Side-chain changes in a minibinder against an ABM domain-containing protein

The target was an ABM domain-containing protein from an Actinomycetes bacterium, possibly just one domain of it. The site was a largely nonpolar surface formed by helical residues, a loop and the adjoining strand.

Target sequence: MILIAGSFPVDGTKREAIIEATSAVRVATLAEDGCFEYRFSFACDDDNTVLIFEEWRDQEALTAHFSTPHLAAFQGQMVQFLVGAPSIDRYEASSKGTLR

Starting binder, 77 residues: HEEAEEEAELRQEIYWFLIYLIVRLKRMIKEGDEDALEFAEEIEEIIEELEEEVNYPFLYGLLEYVRELREEIEEQQ

The two are predicted to dock like this:
């Protein structure tokens, strides 16, 4: 299973536009084969930080995601919100279990 | 399969490279850097050249945004 975790430094005064754009790409991405989670959040301690967390079945599913029209549309929109370089990491998880 | 993965990775690398340039342009504008206009024009040329070689849908949105930034710089002069 592939996990993606990252942060985007944004202009938090554009909160409503950020929510609209991220909600649109989330809805479309969740319909993709092999997408288990695709969520944006604002950081609790920083109004100018957006976090992303993604869960993908495998690299094939993630690679297919890169070619989708909804990601491309979001990629063209995201630049308007950025005030710094994003930091995004990829993890390979051997298993997932409920902690509680 | 392998070729498709390599192509997708190249597409993402190009995307992040352009994001890096545009974020730098935005910082230059905020700081009043005198070279911001020239840098904006250079980014536009890079994206326009890419559009001649590849059909990446995100290029349109990035190009339109860079053009808006350049126009804003010109209006401040």
């Amino acid at each position: 299973m592939i996990l993606i975790a990252g942060s985007f430094p944004v202009d938090g005064t554009k909160r409503e536009a950020i929510i609209e754009a991220t909600s649109a790409v989330r809805v479309a991405t969740l319909a993709e084969d092999g997408c288990f989670e695709y969520r944006f959040s604002f950081a609790c301690d920083d109004d100018n930080t957006v976090l992303i967390f993604e869960e993908w079945r495998d690299q094939e599913a993630l690679t297919a995601h890169f070619s989708t029209p909804h990601l491309a549309a979001f990629q063209g929109q995201m630049v308007q919100f950025l005030v710094g370089a994003p930091s995004i990491d990829r993890y390979e998880a051997s298993s997932k279990g409920t902690l509680r | 399969h392998e070729e498709a993965e390599e192509e997708a990775e190249l597409r993402q690398e190009i995307y992040w490279f352009l994001i890096y340039l545009i974020v730098r342009l935005k910082r230059m504008i905020k700081e009043g850097d005198e070279d911001a206009l020239e840098f904006a024009e250079e980014i536009e040329e890079i994206i326009e050249e890419l559009e001649e070689e590849v059909n990446y849908p995100f290029l349109y949105g990035l190009l339109e945004y860079v053009r808006e930034l350049r126009e804003e710089i010109e209006e401040q002069q």

The binder's first helix reached target Phe66, Gln75 and the stretch from Val79 to Ile88, while its third helix lay against target Ala72, Gln75, Val79 and Gln80. All structures and binding effects here were computed, and none was tested experimentally. Each design was built on the best one so far, called the baseline, and compared with it. Changed residues always belong to the binder.

1. Tyr15→Phe removed the hydroxyl from a first-helix residue that lay against target Gln75 and hydrogen-bonded to its backbone. Predicted binding was weaker. Phe still touched Gln75 and also reached target Met78, but the hydrogen bond was gone, which probably explains the loss. Binder Val23 also lost target Leu82.

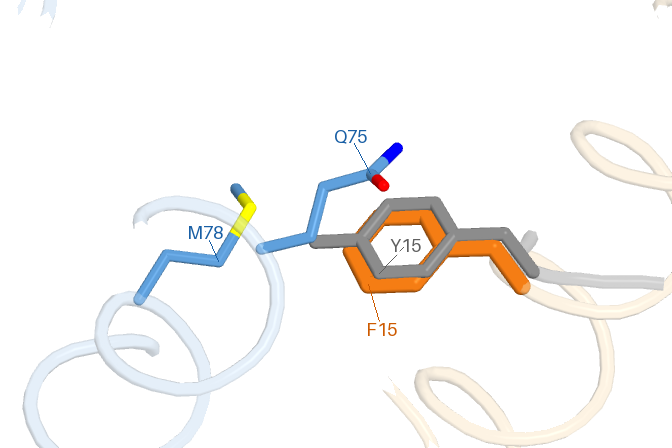
Tyr15→Phe near Gln75 and Met78, with the old side chain gray, the new one orange and target residues blue. Only one of the repeated predictions is pictured each time, with dashes for its possible hydrogen bonds; only those that persist from model to model count as bonds in the text.

2. Tyr65→Arg replaced a third-helix ring that rested on target Val79 and Gln80. The change was computed to be strongly unfavorable. Arg kept Val79 but lost Gln80 and sat near target Lys14, so charge repulsion likely compounded the poorer packing. Binder Lys26 also lost its hydrogen bond to the target's Gln80 backbone.

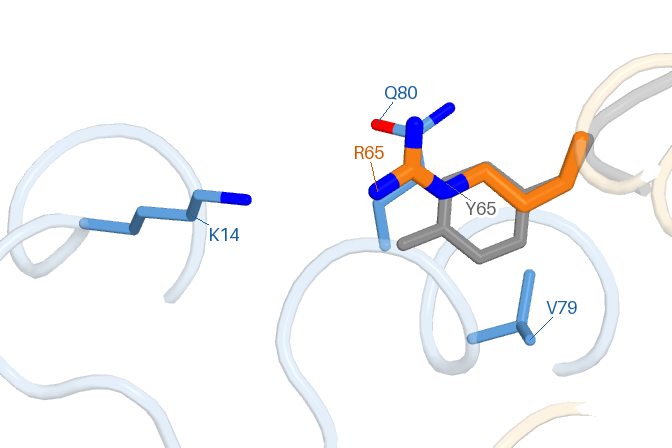
Tyr65→Arg with target Lys14, Val79 and Gln80.

3. Ala4→Gly/Tyr15→Gln altered a residue that grazed target Thr63 and the tyrosine bonded to target Gln75. Predicted binding was much weaker. Gln15 made its own hydrogen bond to Gln75, but binder Ile19 and Pro57 lost target Leu82 and Ala72, respectively. A flexible amide may be a poor substitute for a ring, and glycine can loosen a helix.

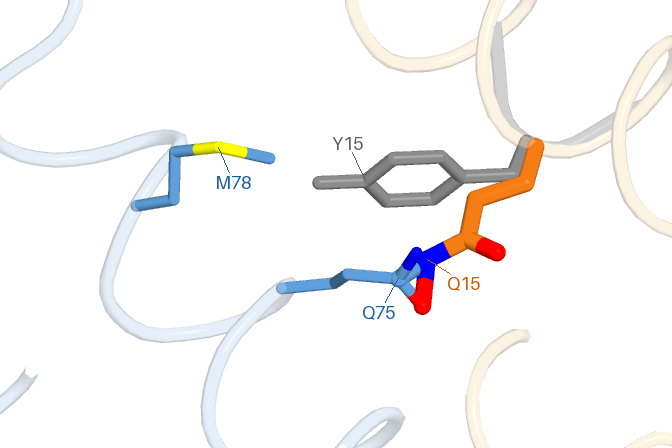
Tyr15→Gln with target Gln75 and Met78.

4. Gly61→Tyr put a ring at a third-helix position that had only brushed target Gly76. This was computed to be favorable, and the design became the baseline. Tyr61 covered target Ala72, Ala73 and Gly76. Such small residues leave room for a large partner, and the added packing apparently outweighed binder Ile19 losing target Leu82.

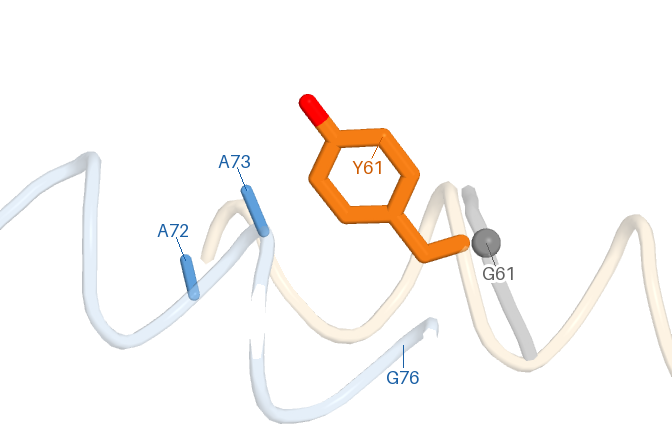
Gly61→Tyr with target Ala72, Ala73 and Gly76.

5. Lys26→Arg/Leu62→Phe changed the lysine hydrogen-bonded to the backbone of target Val79, Gln80 and Leu82, and a leucine resting on Val79. Predicted binding came out far weaker. Arg26 touched Gln80 but no longer bonded to it, while Phe62 spread across target Gln75, Gly76 and Val79. Binder Gln12 lost target Phe66, so the extra bulk may have disturbed the fit farther away.

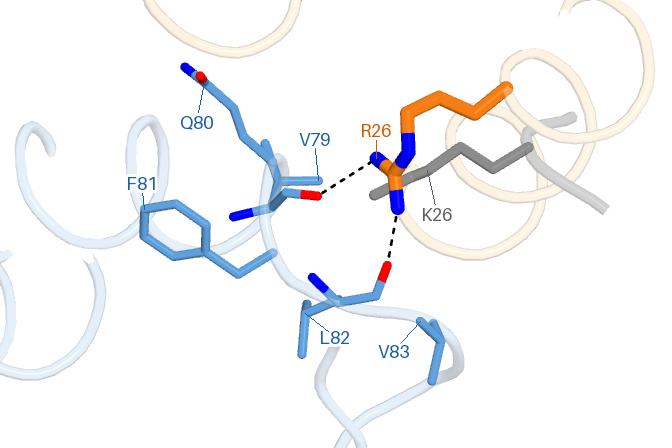
Lys26→Arg with target Val79, Gln80, Phe81, Leu82 and Val83.

6. Ala8→Leu/Tyr15→Asp/Lys26→Val/Tyr65→Leu replaced residues touching target Thr63, Gln75, the backbone around Gln80, and the Val79/Gln80 pair, respectively. The set was computed to be highly unfavorable. The binder could not be placed reliably, so its contacts were unknown. Losing both rings and the lysine's amino group plausibly removed too much support.

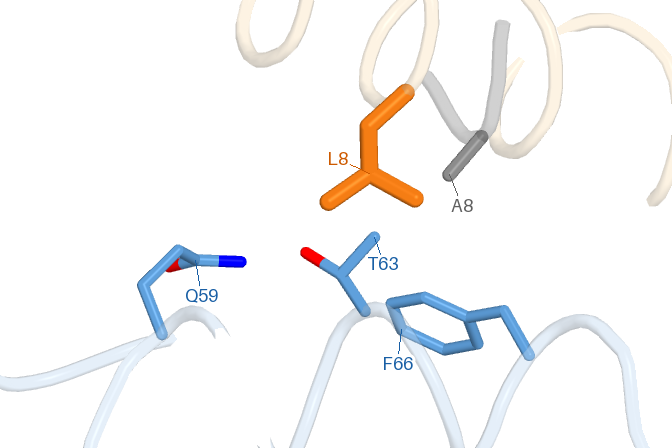
Ala8→Leu with target Gln59, Thr63 and Phe66.

7. Glu2→Leu/Leu62→Ala changed a residue near the N-terminus with no lasting target contact and the leucine on target Val79. Predicted binding was stronger, and both changes entered the baseline. Neither new residue held on to the target, but binder Ala8 reached target Phe66, Ile19 regained target Leu82, and Tyr56 hydrogen-bonded to target Gln75. A smaller residue 62 may have let the helices settle, although its effect was not isolated.

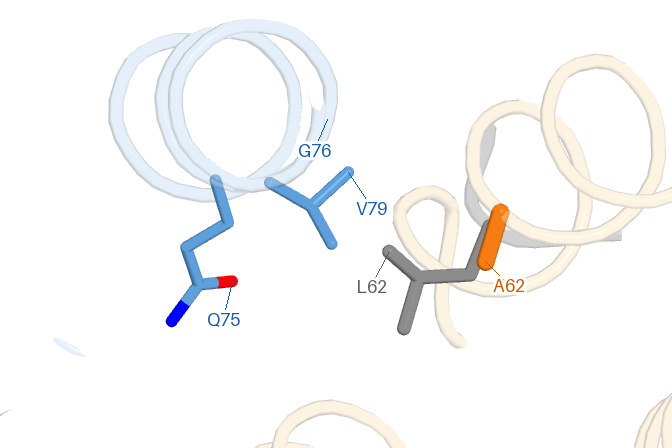
Leu62→Ala with target Gln75, Gly76 and Val79.

8. Ala8→Pro/Trp16→Gln/Tyr20→Arg/Tyr65→Leu replaced residues lying against target Phe66, Pro86/Ile88, Ala85 and Val79/Gln80, respectively. The outcome was much weaker predicted binding. Gln16 and Arg20 left the interface, Leu65 kept only Val79, and binder Tyr61 lost target Ala72 and Ala73. Pro8 touched target Thr63 and Phe66, but helix distortion by proline may have added to the cost of losing aromatic packing.

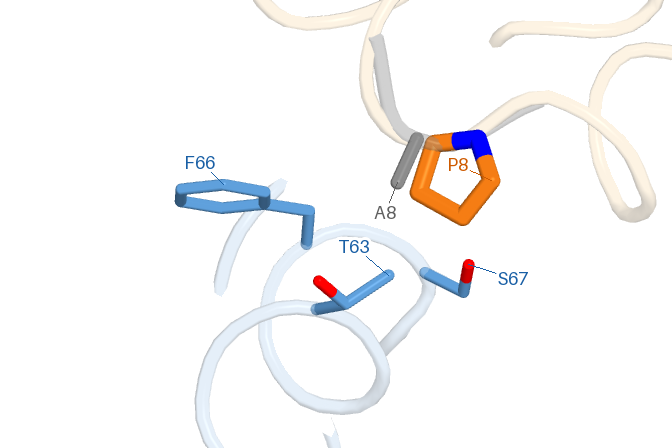
Ala8→Pro with target Thr63, Phe66 and Ser67.

9. Leu2→Glu/Glu51→Ala/Tyr61→Gly/Ala62→Leu changed the tyrosine covering target Ala72, Ala73 and Gly76, along with three residues lacking stable target contacts. The combination was computed to be very unfavorable. Apart from Ala51, this restored the starting sequence. Leu62 returned to target Val79 and binder Tyr15 regained its backbone hydrogen bond, but the ring at 61 and binder Tyr56's bond to target Gln75 were gone, which probably mattered more.

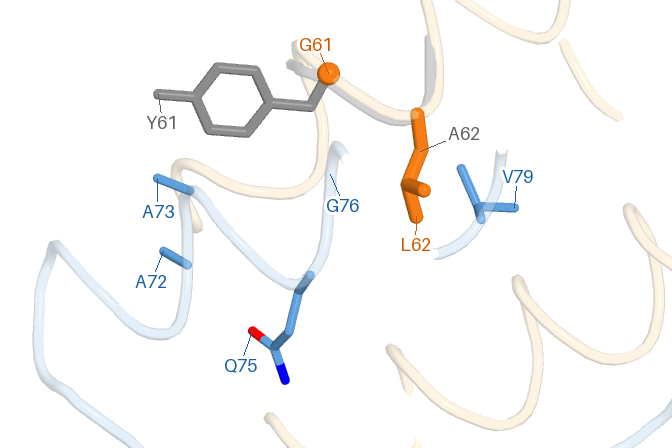
Tyr61→Gly/Ala62→Leu with target Ala72, Ala73, Gln75, Gly76 and Val79.

10. Glu48→Lys reversed a charge on the second helix, at a position making no consistent target contact. Predicted binding was essentially unchanged, and the baseline stayed. Lys48 was also clear of the target, presumably too distant for its charge to matter.

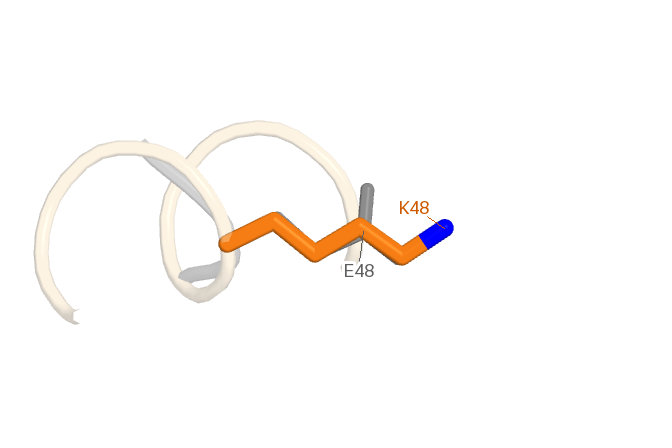
Glu48→Lys, with no target residue near enough to draw.

11. Tyr15→Phe/Trp16→Phe/Ile19→Val/Tyr20→Glu trimmed first-helix residues touching target Gln75, Pro86/Ile88, Val79/Leu82 and Ala85, respectively. Together they were computed to be favorable, and all four joined the baseline. Both phenylalanines kept their predecessors' contacts, Val19 kept Leu82, and Glu20 came off the target. Binder Val23 gained target Val83 and Phe58 gained target Val79, suggesting a closer fit, though no single change could be credited. Unlike in design 1, Tyr15 already lacked its hydrogen bond, so removing the hydroxyl probably cost less.

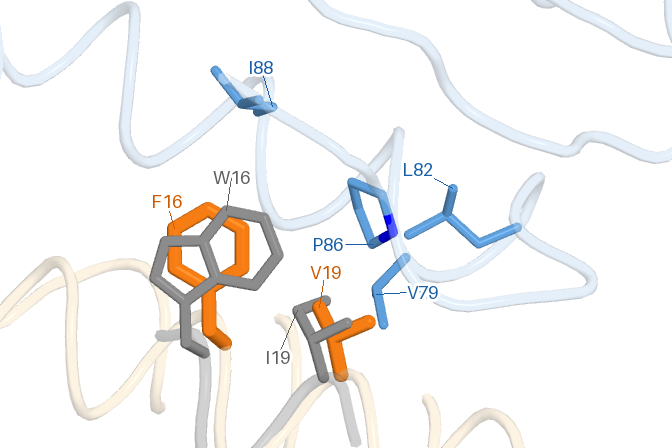
Ile19→Val/Trp16→Phe with target Val79, Leu82, Pro86 and Ile88.

12. Phe15→Tyr/Lys26→Glu/Phe58→Val/Tyr61→Leu changed the backbone-bonding lysine and rings that together covered target Ala72, Ala73, Gln75, Gly76 and Val79. Binding was predicted to be far weaker. Tyr15 still touched Gln75, but Glu26 lost the hydrogen bonds, as expected for a carboxylate facing carbonyl oxygens. Val58 touched Ala72 and Gln75, and Leu61 only Gly76, so reduced coverage likely contributed too.

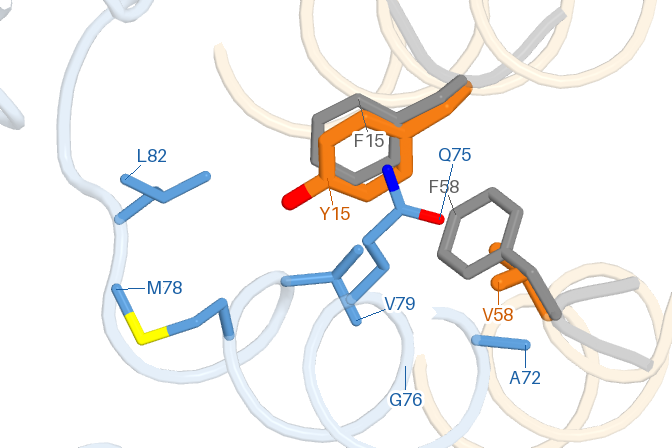
Phe58→Val/Phe15→Tyr with target Ala72, Gln75, Gly76, Met78, Val79 and Leu82.

13. Phe15→Leu/Phe16→Leu/Phe58→Ser/Tyr65→Asn removed rings from target Gln75, Pro86/Ile88, Gln75/Gly76/Val79 and Val79/Gln80, respectively. The computed effect was strongly unfavorable. The binder shifted: Leu15 stayed on Gln75, Leu16 moved to target Ala85, and Ser58 and Asn65 only skimmed the surface. New hydrogen bonds from binder Arg11 to target Phe66 and Gln75 apparently could not replace the lost packing.

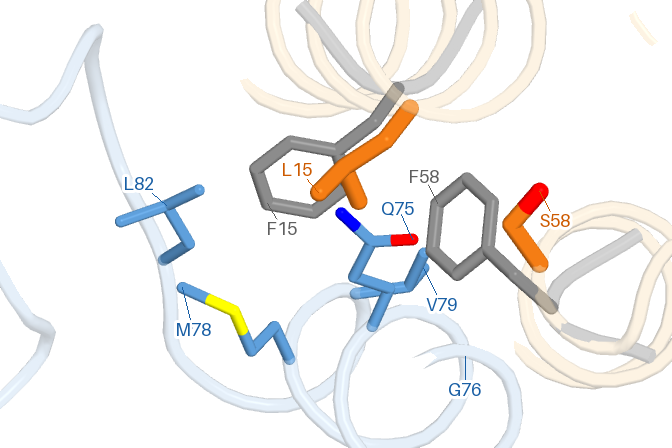
Phe58→Ser/Phe15→Leu with target Gln75, Gly76, Met78, Val79 and Leu82, the old binder overlaid on the new pose.

14. Val19→Ile/Lys26→Arg/Phe58→Tyr/Tyr65→Asn changed residues contacting target Leu82, the backbone around Gln80, Gln75/Gly76/Val79 and Val79/Gln80, respectively. Predicted binding was considerably weaker. Ile19 added Val79 and Tyr58 kept the old contacts, but Arg26 again missed the Gln80 hydrogen bond and Asn65 lost Gln80 altogether. The weakened hold on that target residue was a plausible cause.

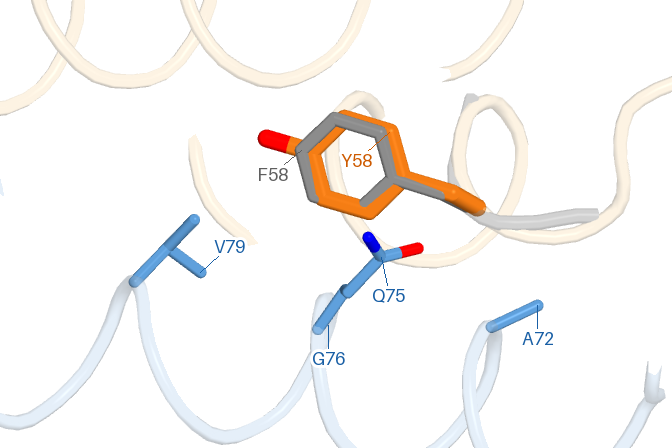
Phe58→Tyr with target Ala72, Gln75, Gly76 and Val79.

15. Ala8→Gly/Ile22→Met/Tyr56→Trp/Phe58→Met changed, in order, residues touching target Phe66, grazing Val79, hydrogen-bonding to Gln75 and covering Gln75/Gly76/Val79. These were computed to be very unfavorable. Gly8 only brushed the target and Met22 remained marginal. Trp56 traded the hydrogen bond for contact with target Ala72, and Met58 moved toward Ala72, giving up Gly76 and Val79. Binder Tyr61 lost Ala72, possibly through crowding.

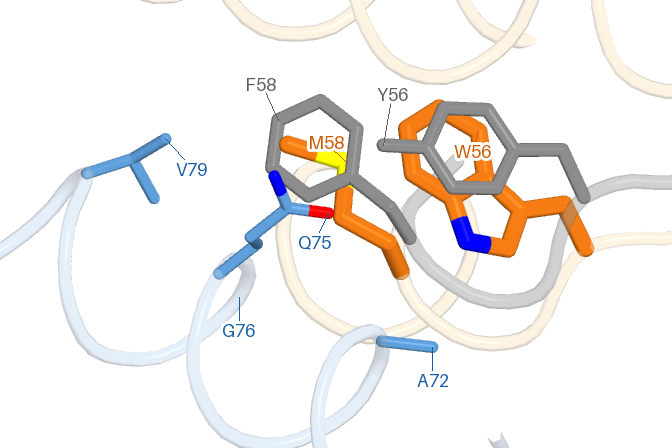
Phe58→Met/Tyr56→Trp with target Ala72, Gln75, Gly76 and Val79.

16. Arg11→Asn/Phe15→Asp/Pro57→Ala/Phe58→Tyr replaced an arginine skimming target Phe66 and Ser67, and residues resting on target Gln75, Ala72 and Gln75/Gly76/Val79, respectively. Much weaker binding was predicted. Asn11 left the interface, Asp15 and Ala57 made only glancing contact, Tyr58 lost Val79, and binder Phe16 lost target Pro86. A short, charged residue at 15 probably fitted poorly, though packing thinned in several places.

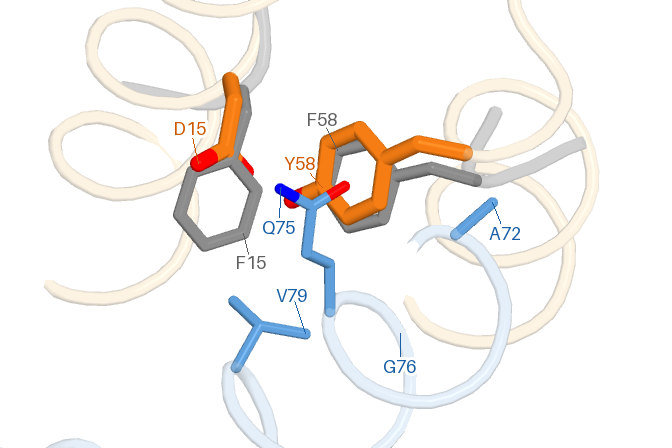
Phe58→Tyr/Phe15→Asp with target Ala72, Gln75, Gly76 and Val79.

17. Leu50→Tyr/Tyr60→Asp changed second- and third-helix residues with no persistent target contact. The pair was computed to be roughly neutral and was not kept. Both new side chains also stayed off the target, which likely explains the tolerance.

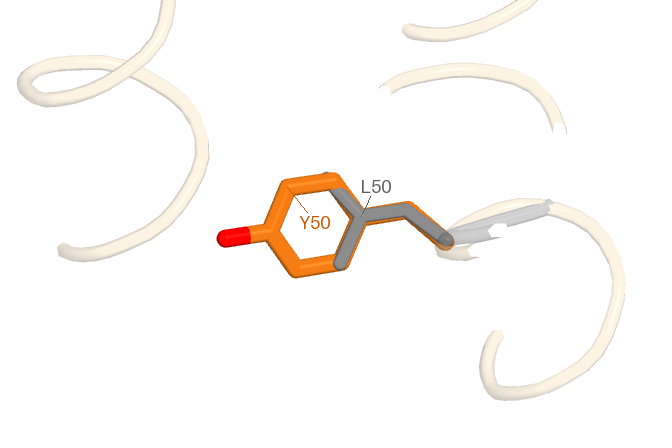
Leu50→Tyr, with no target residue close enough to show.

The best overall was design 11, carrying Glu2→Leu/Tyr15→Phe/Trp16→Phe/Ile19→Val/Tyr20→Glu/Gly61→Tyr/Leu62→Ala. Its interface was modeled with confidence, and its predicted binding was far stronger than the starting binder's.

Final sequence: HLEAEEEAELRQEIFFFLVELIVRLKRMIKEGDEDALEFAEEIEEIIEELEEEVNYPFLYYALEYVRELREEIEEQQ

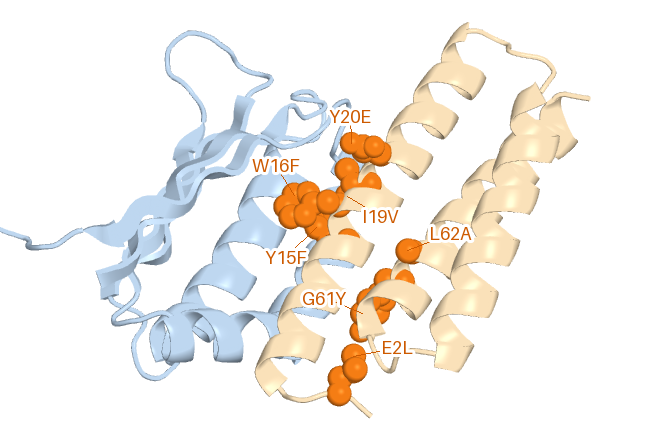
The final complex, with the target pale blue, the binder pale orange and side chains that differ from the start as orange spheres.

For this target, the predictions favored aromatic coverage of the helical patch. Single changes supported binder Tyr61 over target Ala72, Ala73 and Gly76, and binder Tyr65 on target Val79 and Gln80. Combined changes suggested keeping rings at binder 15 against target Gln75, at 16 against target Pro86 and Ile88, and at 58 across target Gln75, Gly76 and Val79.

Around those rings, the favored binder used compact side chains: Ala8 on target Phe66, Val19 on target Leu82, Val23 along target Leu82 to Gly84, Pro57 on target Ala72, and Ala62 leaving room nearby. Binder Gln12 also rested on target Phe66. Hydrogen bonds came from binder Lys26 to the target backbone at Val79, Gln80 and Leu82, and from binder Tyr56 to target Gln75.

The predictions argued against a positive charge at binder 65, near target Lys14. With less certainty, since the changes came in groups, they also disfavored replacing Lys26, swapping the main rings for small or polar residues, and putting glycine or proline in the first helix.